Biochemist: The target is the putative 2'-deoxynucleoside 5'-phosphate N-hydrolase 1 from Dictyoglomus sp. NZ13-RE01.

Target sequence: MKIYFAGAIRGGRENQEIFERIIKFLKEKGLIVLTEHVGYKNVLEVESNFTPEEIYERDMRFLKECDLLIAEVSTPSLGVGYEIAKAEDMGKDIICFCKSNIPLSALILGNKNLKLYFYDSIEDIFNILDKYIRG

Starting minibinder sequence: SLPALISQLRTIEGMELLQARSYLRYWRRNIGRLEDYTEEEVQIIIAALEARVRELEREEARAAAQ

Predicted structure:
Amino acid sequence: MKIYFAGAIRGGRENQEIFERIIKFLKEKGLIVLTEHVGYKNVLEVESNFTPEEIYERDMRFLKECDLLIAEVSTPSLGVGYEIAKAEDMGKDIICFCKSNIPLSALILGNKNLKLYFYDSIEDIFNILDKYIRG
Amino acid sequence: SLPALISQLRTIEGMELLQARSYLRYWRRNIGRLEDYTEEEVQIIIAALEARVRELEREEARAAAQ
């Protein structure tokens, strides 16, 4: 199973630590994470080595290739919103995680095609993913 | 708004237990912070989630007893 993980890379250190832990969990379960760079501490430096066209083409290839989109949506991001919309149009399964104390955009909250969950801790995310992967 | 409320109520009908519990925490914590919903609409959603969680918990308890 190939995972496209989406998260706002400009959301600061707390977001980076959450993304890194989610990606590690998925890899430890034997899953392939096409977008593992989203969890890197130096993701902005890594992305600076690519043109916008290269980033777009890479990410669209990864979306087409993936079996599942997993998105962390707590920090508003045009890129994450775009990726969710594209994955939905491609017929991909989509799981979204949002911190429970952050008001969420109507375009995500109201989208019945997303498996949306709210979390307080990383353990909440692992519990949900573990049941989803087994099922 | 009424269409937004109805959409959430229909989404709640299809929820499994973990999802319903997570939504209940979300809606309780964001009263007055959701521009698309009145406080009355938020209370209706919370009540529906509370009922859904109780229903799912009873179903889980029955399955565990068998």
């Amino acid at each position: 199973m190939k995972i496209y993980f989406a998260g706002a890379i400009r959301g600061g250190r707390e977001n980076q630590e959450i993304f890194e832990r989610i990606i590690k969990f998925l890899k430890e379960k034997g899953l392939i994470v096409l977008t593992e760079h989203v969890g890197y501490k130096n993701v902005l430096e890594v992305e600076s080595n690519f043109t916008p066209e290269e980033i777009y083409e890479r990410d669209m290839r990864f979306l087409k290739e993936c079996d599942l989109l997993i998105a962390e949506v707590s920090t508003p991001s045009l890129g994450v919103g775009y990726e969710i919309a594209k994955a939905e149009d491609m017929g991909k399964d989509i799981i979204c995680f949002c911190k429970s104390n952050i008001p969420l955009s109507a375009l995500i909250l109201g989208n019945k095609n997303l498996k949306l969950y709210f979390y307080d801790s990383i353990e909440d995310i692992f519990n949900i993913l573990d049941k989803y992967i087994r099922g | 708004s009424l269409p937004a409320l109805i959409s959430q109520l229909r989404t709640i009908e299809g929820m499994e237990l973990l999802q319903a519990r997570s939504y209940l925490r979300y809606w309780r914590r964001n009263i007055g912070r959701l521009e698309d919903y009145t406080e009355e609409e938020v209370q209706i959603i919370i009540a529906a989630l509370e009922a859904r969680v109780r229903e799912l918990e009873r179903e889980e308890a029955r399955a565990a007893a068998q």

Structural biologist: Every structure here, and every gain, loss or tie, is computed rather than measured.

Biochemist: The first step is Y23H, in the binder's second helix. What happens?

Structural biologist: The edit is computed to be favorable and becomes the running best. Tyrosine lies against the target's L116 and F118. Histidine keeps both neighbors and adds a hydrogen bond to the L116 backbone, while binder T11 gains contact with target K112. A smaller, polar ring seems to fit this target strand better.

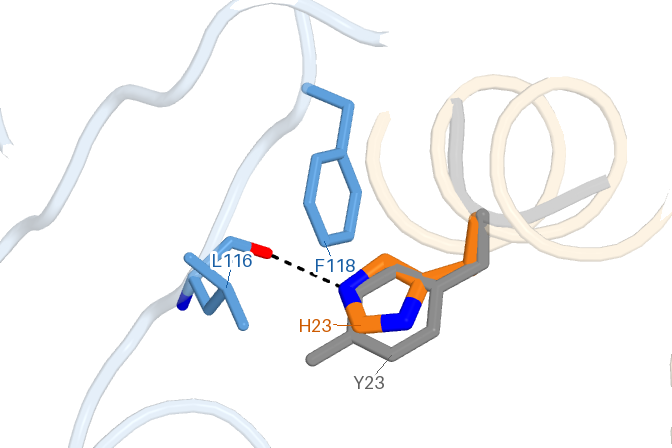
Y23H beside target L116 and F118, with the old side chain gray, the new one orange and target residues blue. Only one of the repeated predictions is pictured each time, with dashes for its possible hydrogen bonds; the text counts only contacts that most of the models share.

Biochemist: With H23 in place, what about T11V+E16D+L18E?

Structural biologist: That design outperforms in silico, so all three edits carry forward. V11, in the first helix, touches target G110 as well as K112. The shorter D16 preserves the binder loop's hydrogen bond to target Y117. L18 rested against target I128 and K131; E18 keeps I128, reaches Y117 and forms a salt bridge with K131. Binder Q19 trades its bond to the target's L116 backbone for contact with K115. The charge pairing may help, but no edit is isolated.

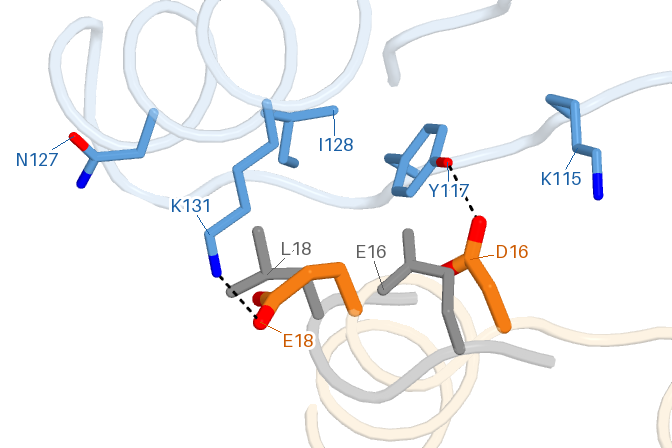
L18E and E16D near target K115, Y117, I128 and K131.

Biochemist: How does V42A compare with that running best?

Structural biologist: It is computed to be neutral and is not kept. Neither valine nor alanine at this third-helix position makes lasting contact with the target.

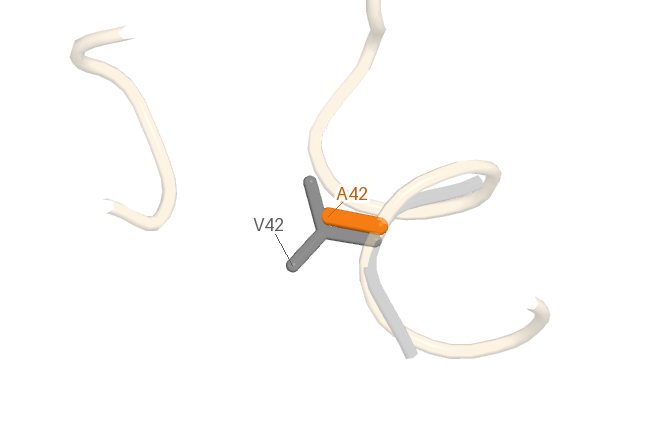
V42A, with no target residue near enough to draw.

Biochemist: And S7K+E18L+L34M?

Structural biologist: Binding is predicted to be about the same, so the running best stands. K7 settles against target G110, which serine only grazed. L18 replaces the salt bridge to target K131 with packing, and M34 leaves target P103 and just brushes L109. Gains and losses may cancel, or each may matter little.

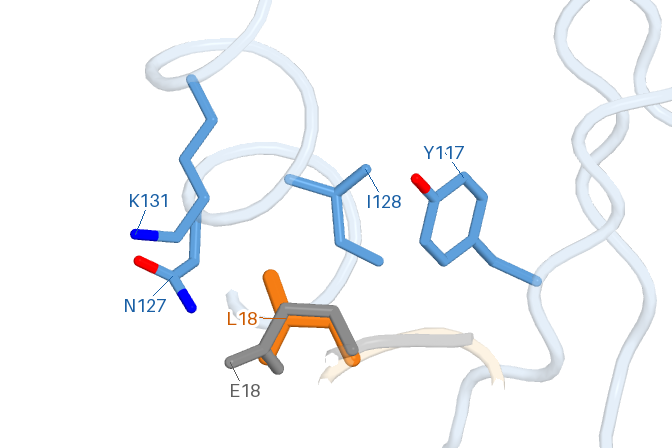
E18L among target Y117, N127, I128 and K131.

Biochemist: What comes of V11I+D16E+E18Q?

Structural biologist: This is expected to be a weaker binder, and it is set aside. I11 and E16 keep the partners their predecessors had. Q18 turns the salt bridge with target K131 into a hydrogen bond and loses Y117 and I128, while binder Q19 slips off target K115. Looser packing here could explain the drop, though this step cannot separate the edits.

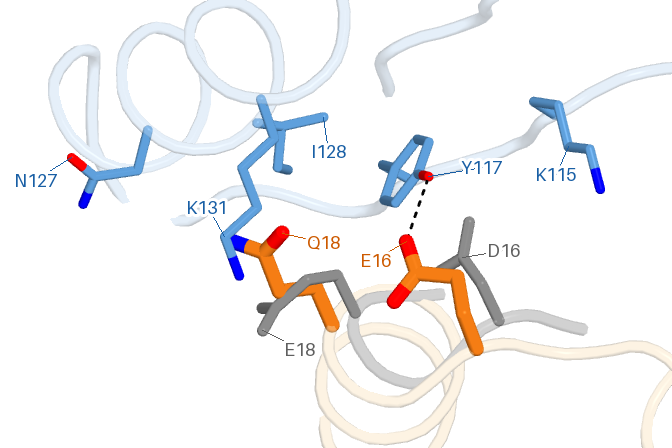
E18Q and D16E near target K115, Y117, I128 and K131.

Biochemist: What does Q8L do in the first helix?

Structural biologist: By the model, it makes binding less likely, so Q8 stays. Glutamine hydrogen-bonds to the backbone of target L109, whereas leucine can only lean against that residue. In this sequence background, the nonpolar contact apparently does not repay the lost bond.

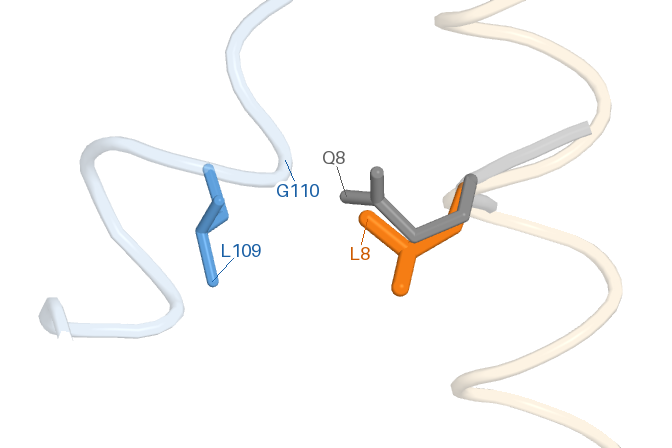
Q8L beside target L109 and G110.

Biochemist: How about V53I?

Structural biologist: It ties with the running best in silico and is not adopted. This third-helix site has no persistent target contact, with or without the extra methyl group.

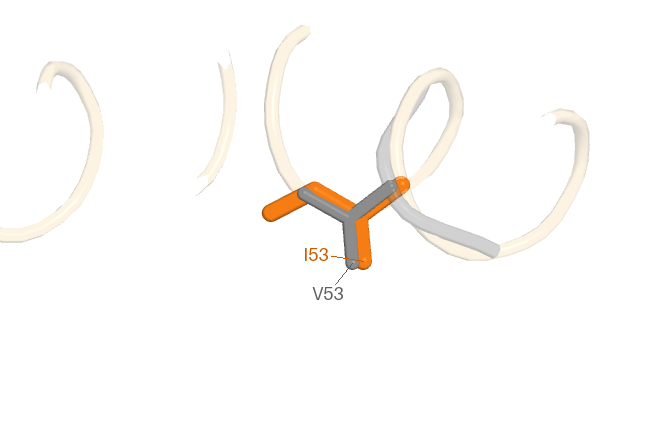
V53I, with no target residue in drawing range.

Biochemist: The next step is V11S+E18R+L34I. How does it fare?

Structural biologist: It is computed to be strongly unfavorable and is dropped. No reliable bound arrangement emerges, so I can reason only from the old contacts. Serine offers less nonpolar surface to target G110 and K112, arginine would put positive charge near target K131, and isoleucine branches differently beside target P103. Any of these could contribute.

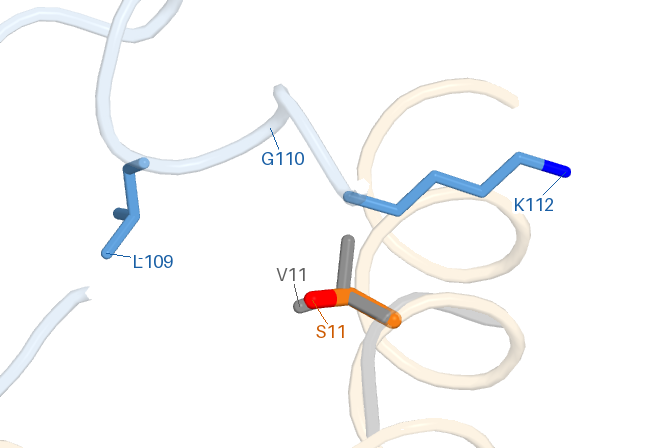
V11S near target L109, G110 and K112, with the variant laid onto the earlier design's pose.

Biochemist: And Q19L on its own?

Structural biologist: That underperforms by a wide margin in silico, so Q19 remains. Leucine still lies against target K115 and Y117, but the binder's neighboring D16 and E18 both lose Y117, including D16's hydrogen bond. A new bond from binder Y26 to the target's I102 backbone does not compensate. I infer that the polar glutamine helps organize the binder around Y117.

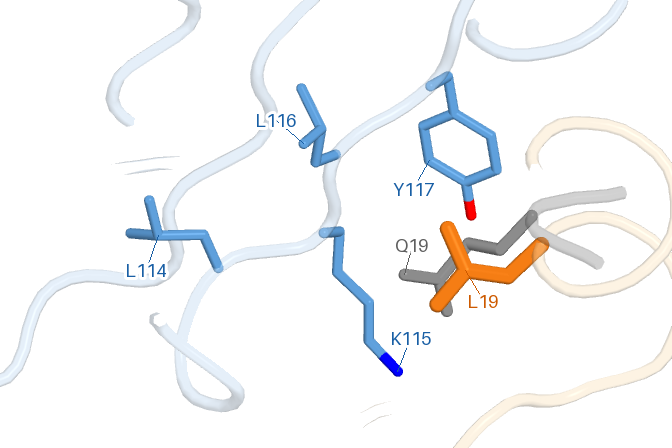
Q19L along target L114, K115, L116 and Y117.

Biochemist: What is the prediction for S7N+H23V+Y26V?

Structural biologist: The model makes it far less likely to bind, and it is discarded. The complex cannot be placed with confidence. In the running best, H23 and Y26 hydrogen-bond to the backbone at target L116 and L104 respectively, and Y26 also covers target S100, P103, L109 and F118. Valine has neither their reach nor their polar groups, which is a plausible cause, although S7N may share the blame.

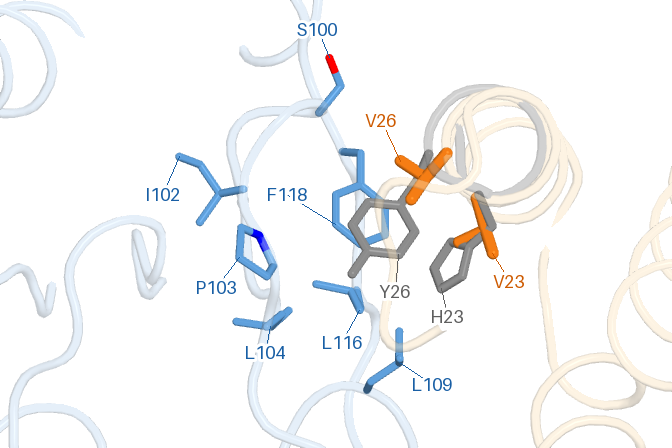
Y26V and H23V with target S100, P103, L104, L109, L116 and F118.

Biochemist: What about A4L+R21E+H23F?

Structural biologist: The combination is computed to be unfavorable and is not kept. Binder positions 4 and 21 have no steady target partner before or after. F23 still sits against target L116 and F118 but cannot hydrogen-bond as histidine did. Binder Q19 picks up a bond to the L116 backbone, while binder W27 loses target L109. The nonpolar ring may fit less well, but indirect effects of the other edits remain possible.

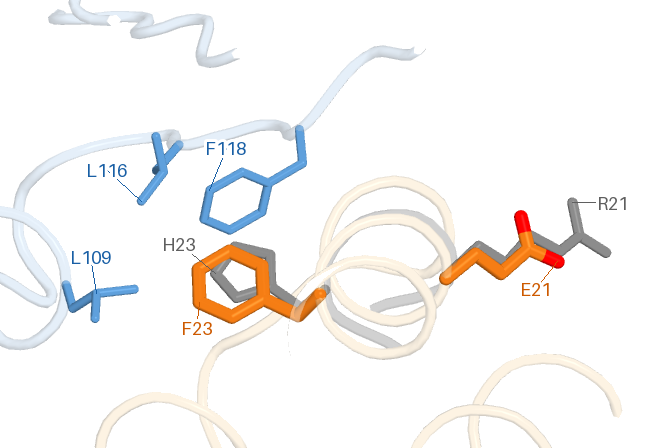
H23F and R21E, shown with target L109, L116 and F118.

Biochemist: How does W27F turn out?

Structural biologist: It is about as likely to bind, by the model, and the running best is unchanged. The smaller ring still meets target L109. Binder Q8 and H23 lose their hydrogen bonds to the target backbone, while binder Y26 gains one to target I102 and leaves P103. The interface seems able to rearrange at little net cost.

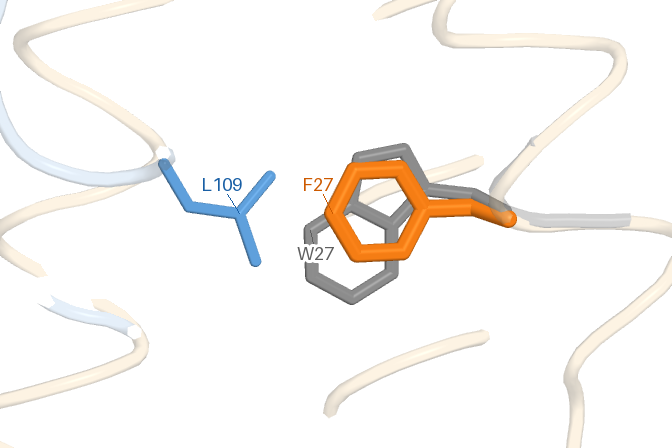
W27F next to target L109.

Biochemist: And D16E by itself?

Structural biologist: A weaker binder is expected, so D16 stays. Glutamate keeps the hydrogen bond and packing with target Y117, but binder E18 loses Y117 and binder Q19 loses target K115. Since the charge is identical, the extra methylene probably nudges those neighbors out of place. It may also account for part of the earlier drop with V11I+D16E+E18Q.

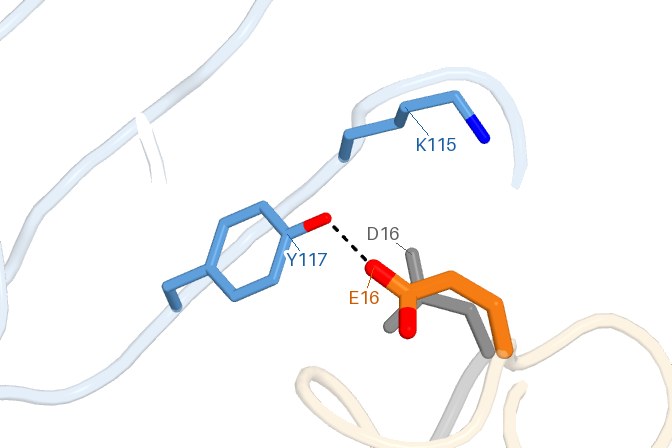
D16E beside target K115 and Y117.

Biochemist: What happens with D16G+N30Y+R33Y, all in binder loops?

Structural biologist: It underperforms heavily in silico and is left behind. There is no trustworthy pose to inspect. Glycine removes the side chain that held target Y117, and bulky tyrosines replace N30 and R33, which bonded to the backbone of target S100 and N101. Disturbing polar anchors at both ends of the second helix may be too much.

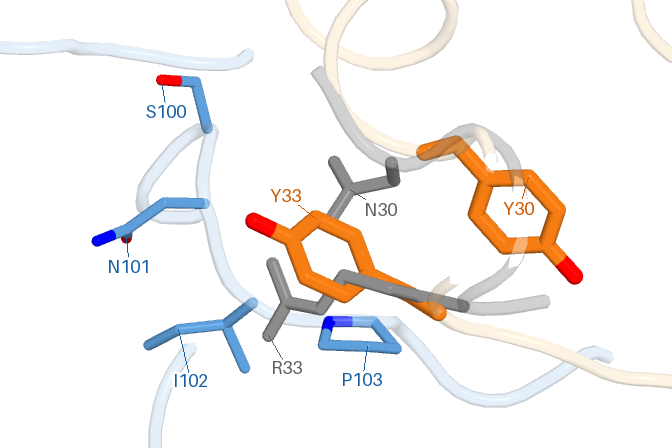
R33Y and N30Y near target S100, N101, I102 and P103, with the variant laid onto the earlier design's pose.

Biochemist: And Q19M+H23L+D36L?

Structural biologist: That is expected to be a much weaker binder and is rejected. Its placement is too uncertain to assign contacts. Nonpolar side chains replace polar ones that lay by target K115 and Y117, by L116 and F118, and loosely by A106. The result fits a preference for polar groups at these sites without showing which matters most.

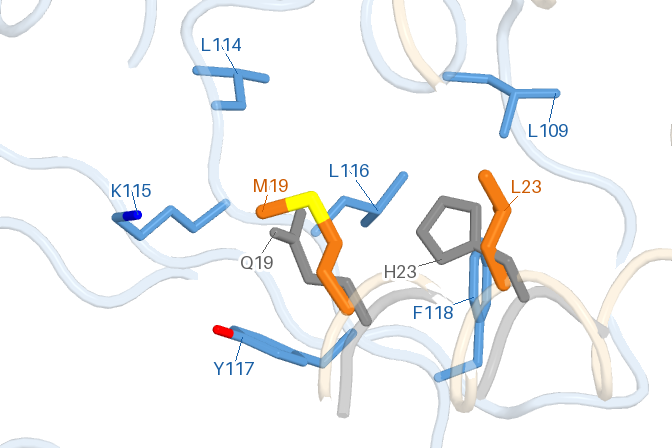
Q19M and H23L with target L109, K115, L116, Y117 and F118.

Biochemist: Where does S22F+Y26M+N30Y land?

Structural biologist: It is computed to be unfavorable, and the running best holds. The binder shifts to a different pose, with F22 against target F50, E54 and R58, M26 against target V46 and F50, and Y30 without a steady partner. The original residues bonded to the backbone of target F118, L104 and S100, so together they probably help specify where the binder sits.

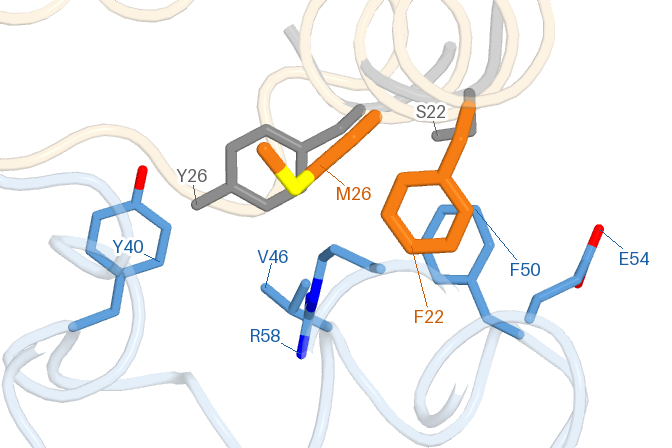
Y26M and S22F near target V46, F50, E54 and R58, with the old binder laid onto the new pose.

Biochemist: What does H23M do alone?

Structural biologist: Binding becomes far less likely, by the model, so H23 is retained. Methionine touches target L109 and F118 but gives up both the packing and the hydrogen bond at L116. Taken with the other variants here, this suggests that a compact polar ring suits the site better than a flexible chain or a larger ring.

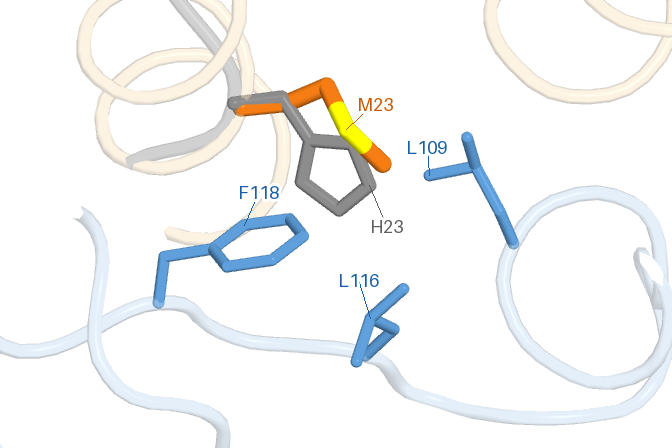
H23M among target L109, L116 and F118.

Biochemist: How about S7A+Q8L+W27F?

Structural biologist: It outperforms the running best in silico and takes its place. A7 rests on target G110, which serine only skimmed. L8 loses glutamine's hydrogen bond and hardly meets the target, while F27 keeps target L109. Binder V11 gains target N111, and binder Y26 exchanges target P103 for packing and a backbone bond at I102. H23 loses its bond to target L116, so that bond alone is unlikely to explain histidine's value.

Separately, Q8L is computed to be unfavorable and W27F neutral. Perhaps the small, helix-favoring alanine lets the first helix seat differently, but S7A is never tested alone, so the credit belongs to the combination.

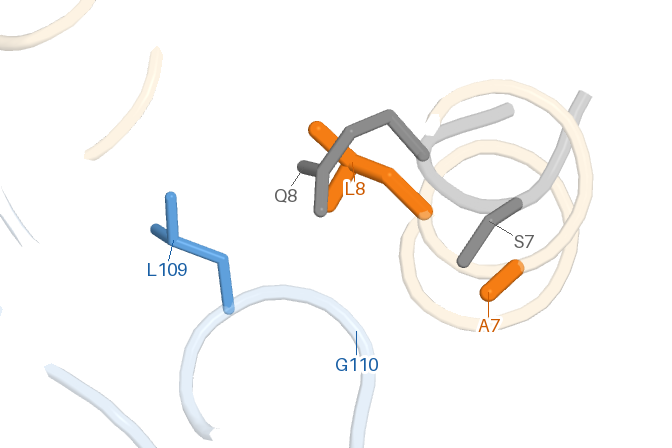
Q8L and S7A beside target L109 and G110.

Biochemist: From that design, what does D36N do?

Structural biologist: It is computed to be unfavorable, so D36 stays. Asparagine still touches target A106 but loses aspartate's hydrogen bond to its backbone. Binder Y37 also leaves A106, and binder Y26 no longer rests against target I102. The carboxylate may be the better acceptor for holding this binder loop in place.

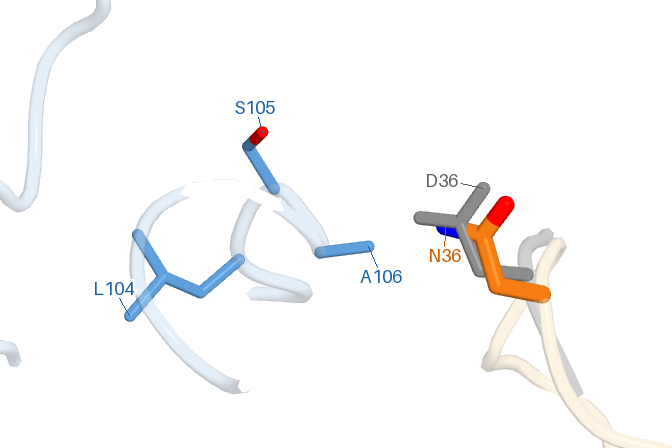
D36N near target L104, S105 and A106.

Biochemist: Which design is best overall?

Structural biologist: The one carrying S7A+Q8L+T11V+E16D+L18E+Y23H+W27F. It is expected to be a much stronger binder than the start, and its interface is predicted with confidence.

Final sequence: SLPALIALLRVIEGMDLEQARSHLRYFRRNIGRLEDYTEEEVQIIIAALEARVRELEREEARAAAQ

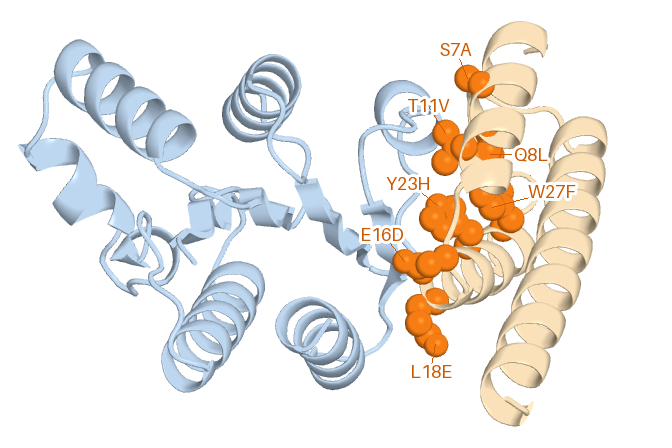
The whole final complex, with the target pale blue, the binder pale orange and side chains that differ from the start as orange spheres.

Biochemist: So what does this target want from a binder?

Structural biologist: The predictions favor a helix that combines packing with hydrogen bonds to the target's exposed backbone. At its center are a small hydroxyl side chain, S22, at target F118; a compact polar ring, H23, against target L116 and F118; and Y26, whose ring packs while its hydroxyl reaches the backbone of target I102 and L104. Binder R25 and R29 pair with target D120, though no step tests them.

Around target Y117, they favor a short acid at binder position 16 and glutamine at 19, both supported by single edits. Binder E18 pairs with target K131, but leucine is tolerated there in one combination. In the loop after the helix, polar N30, R33 and D36 hold the backbone of target S100, N101 and A106, with direct evidence only for aspartate. Small nonpolar A7 and V11, with aromatic F27, cover the target from L109 to K112, each having arrived in a group of edits.

The predictions argue against lengthening D16, neutralizing D36, making Q19 or H23 purely nonpolar, or replacing several backbone-bonding side chains at once. Conservative edits in the third helix, away from the target, bring no computed gain.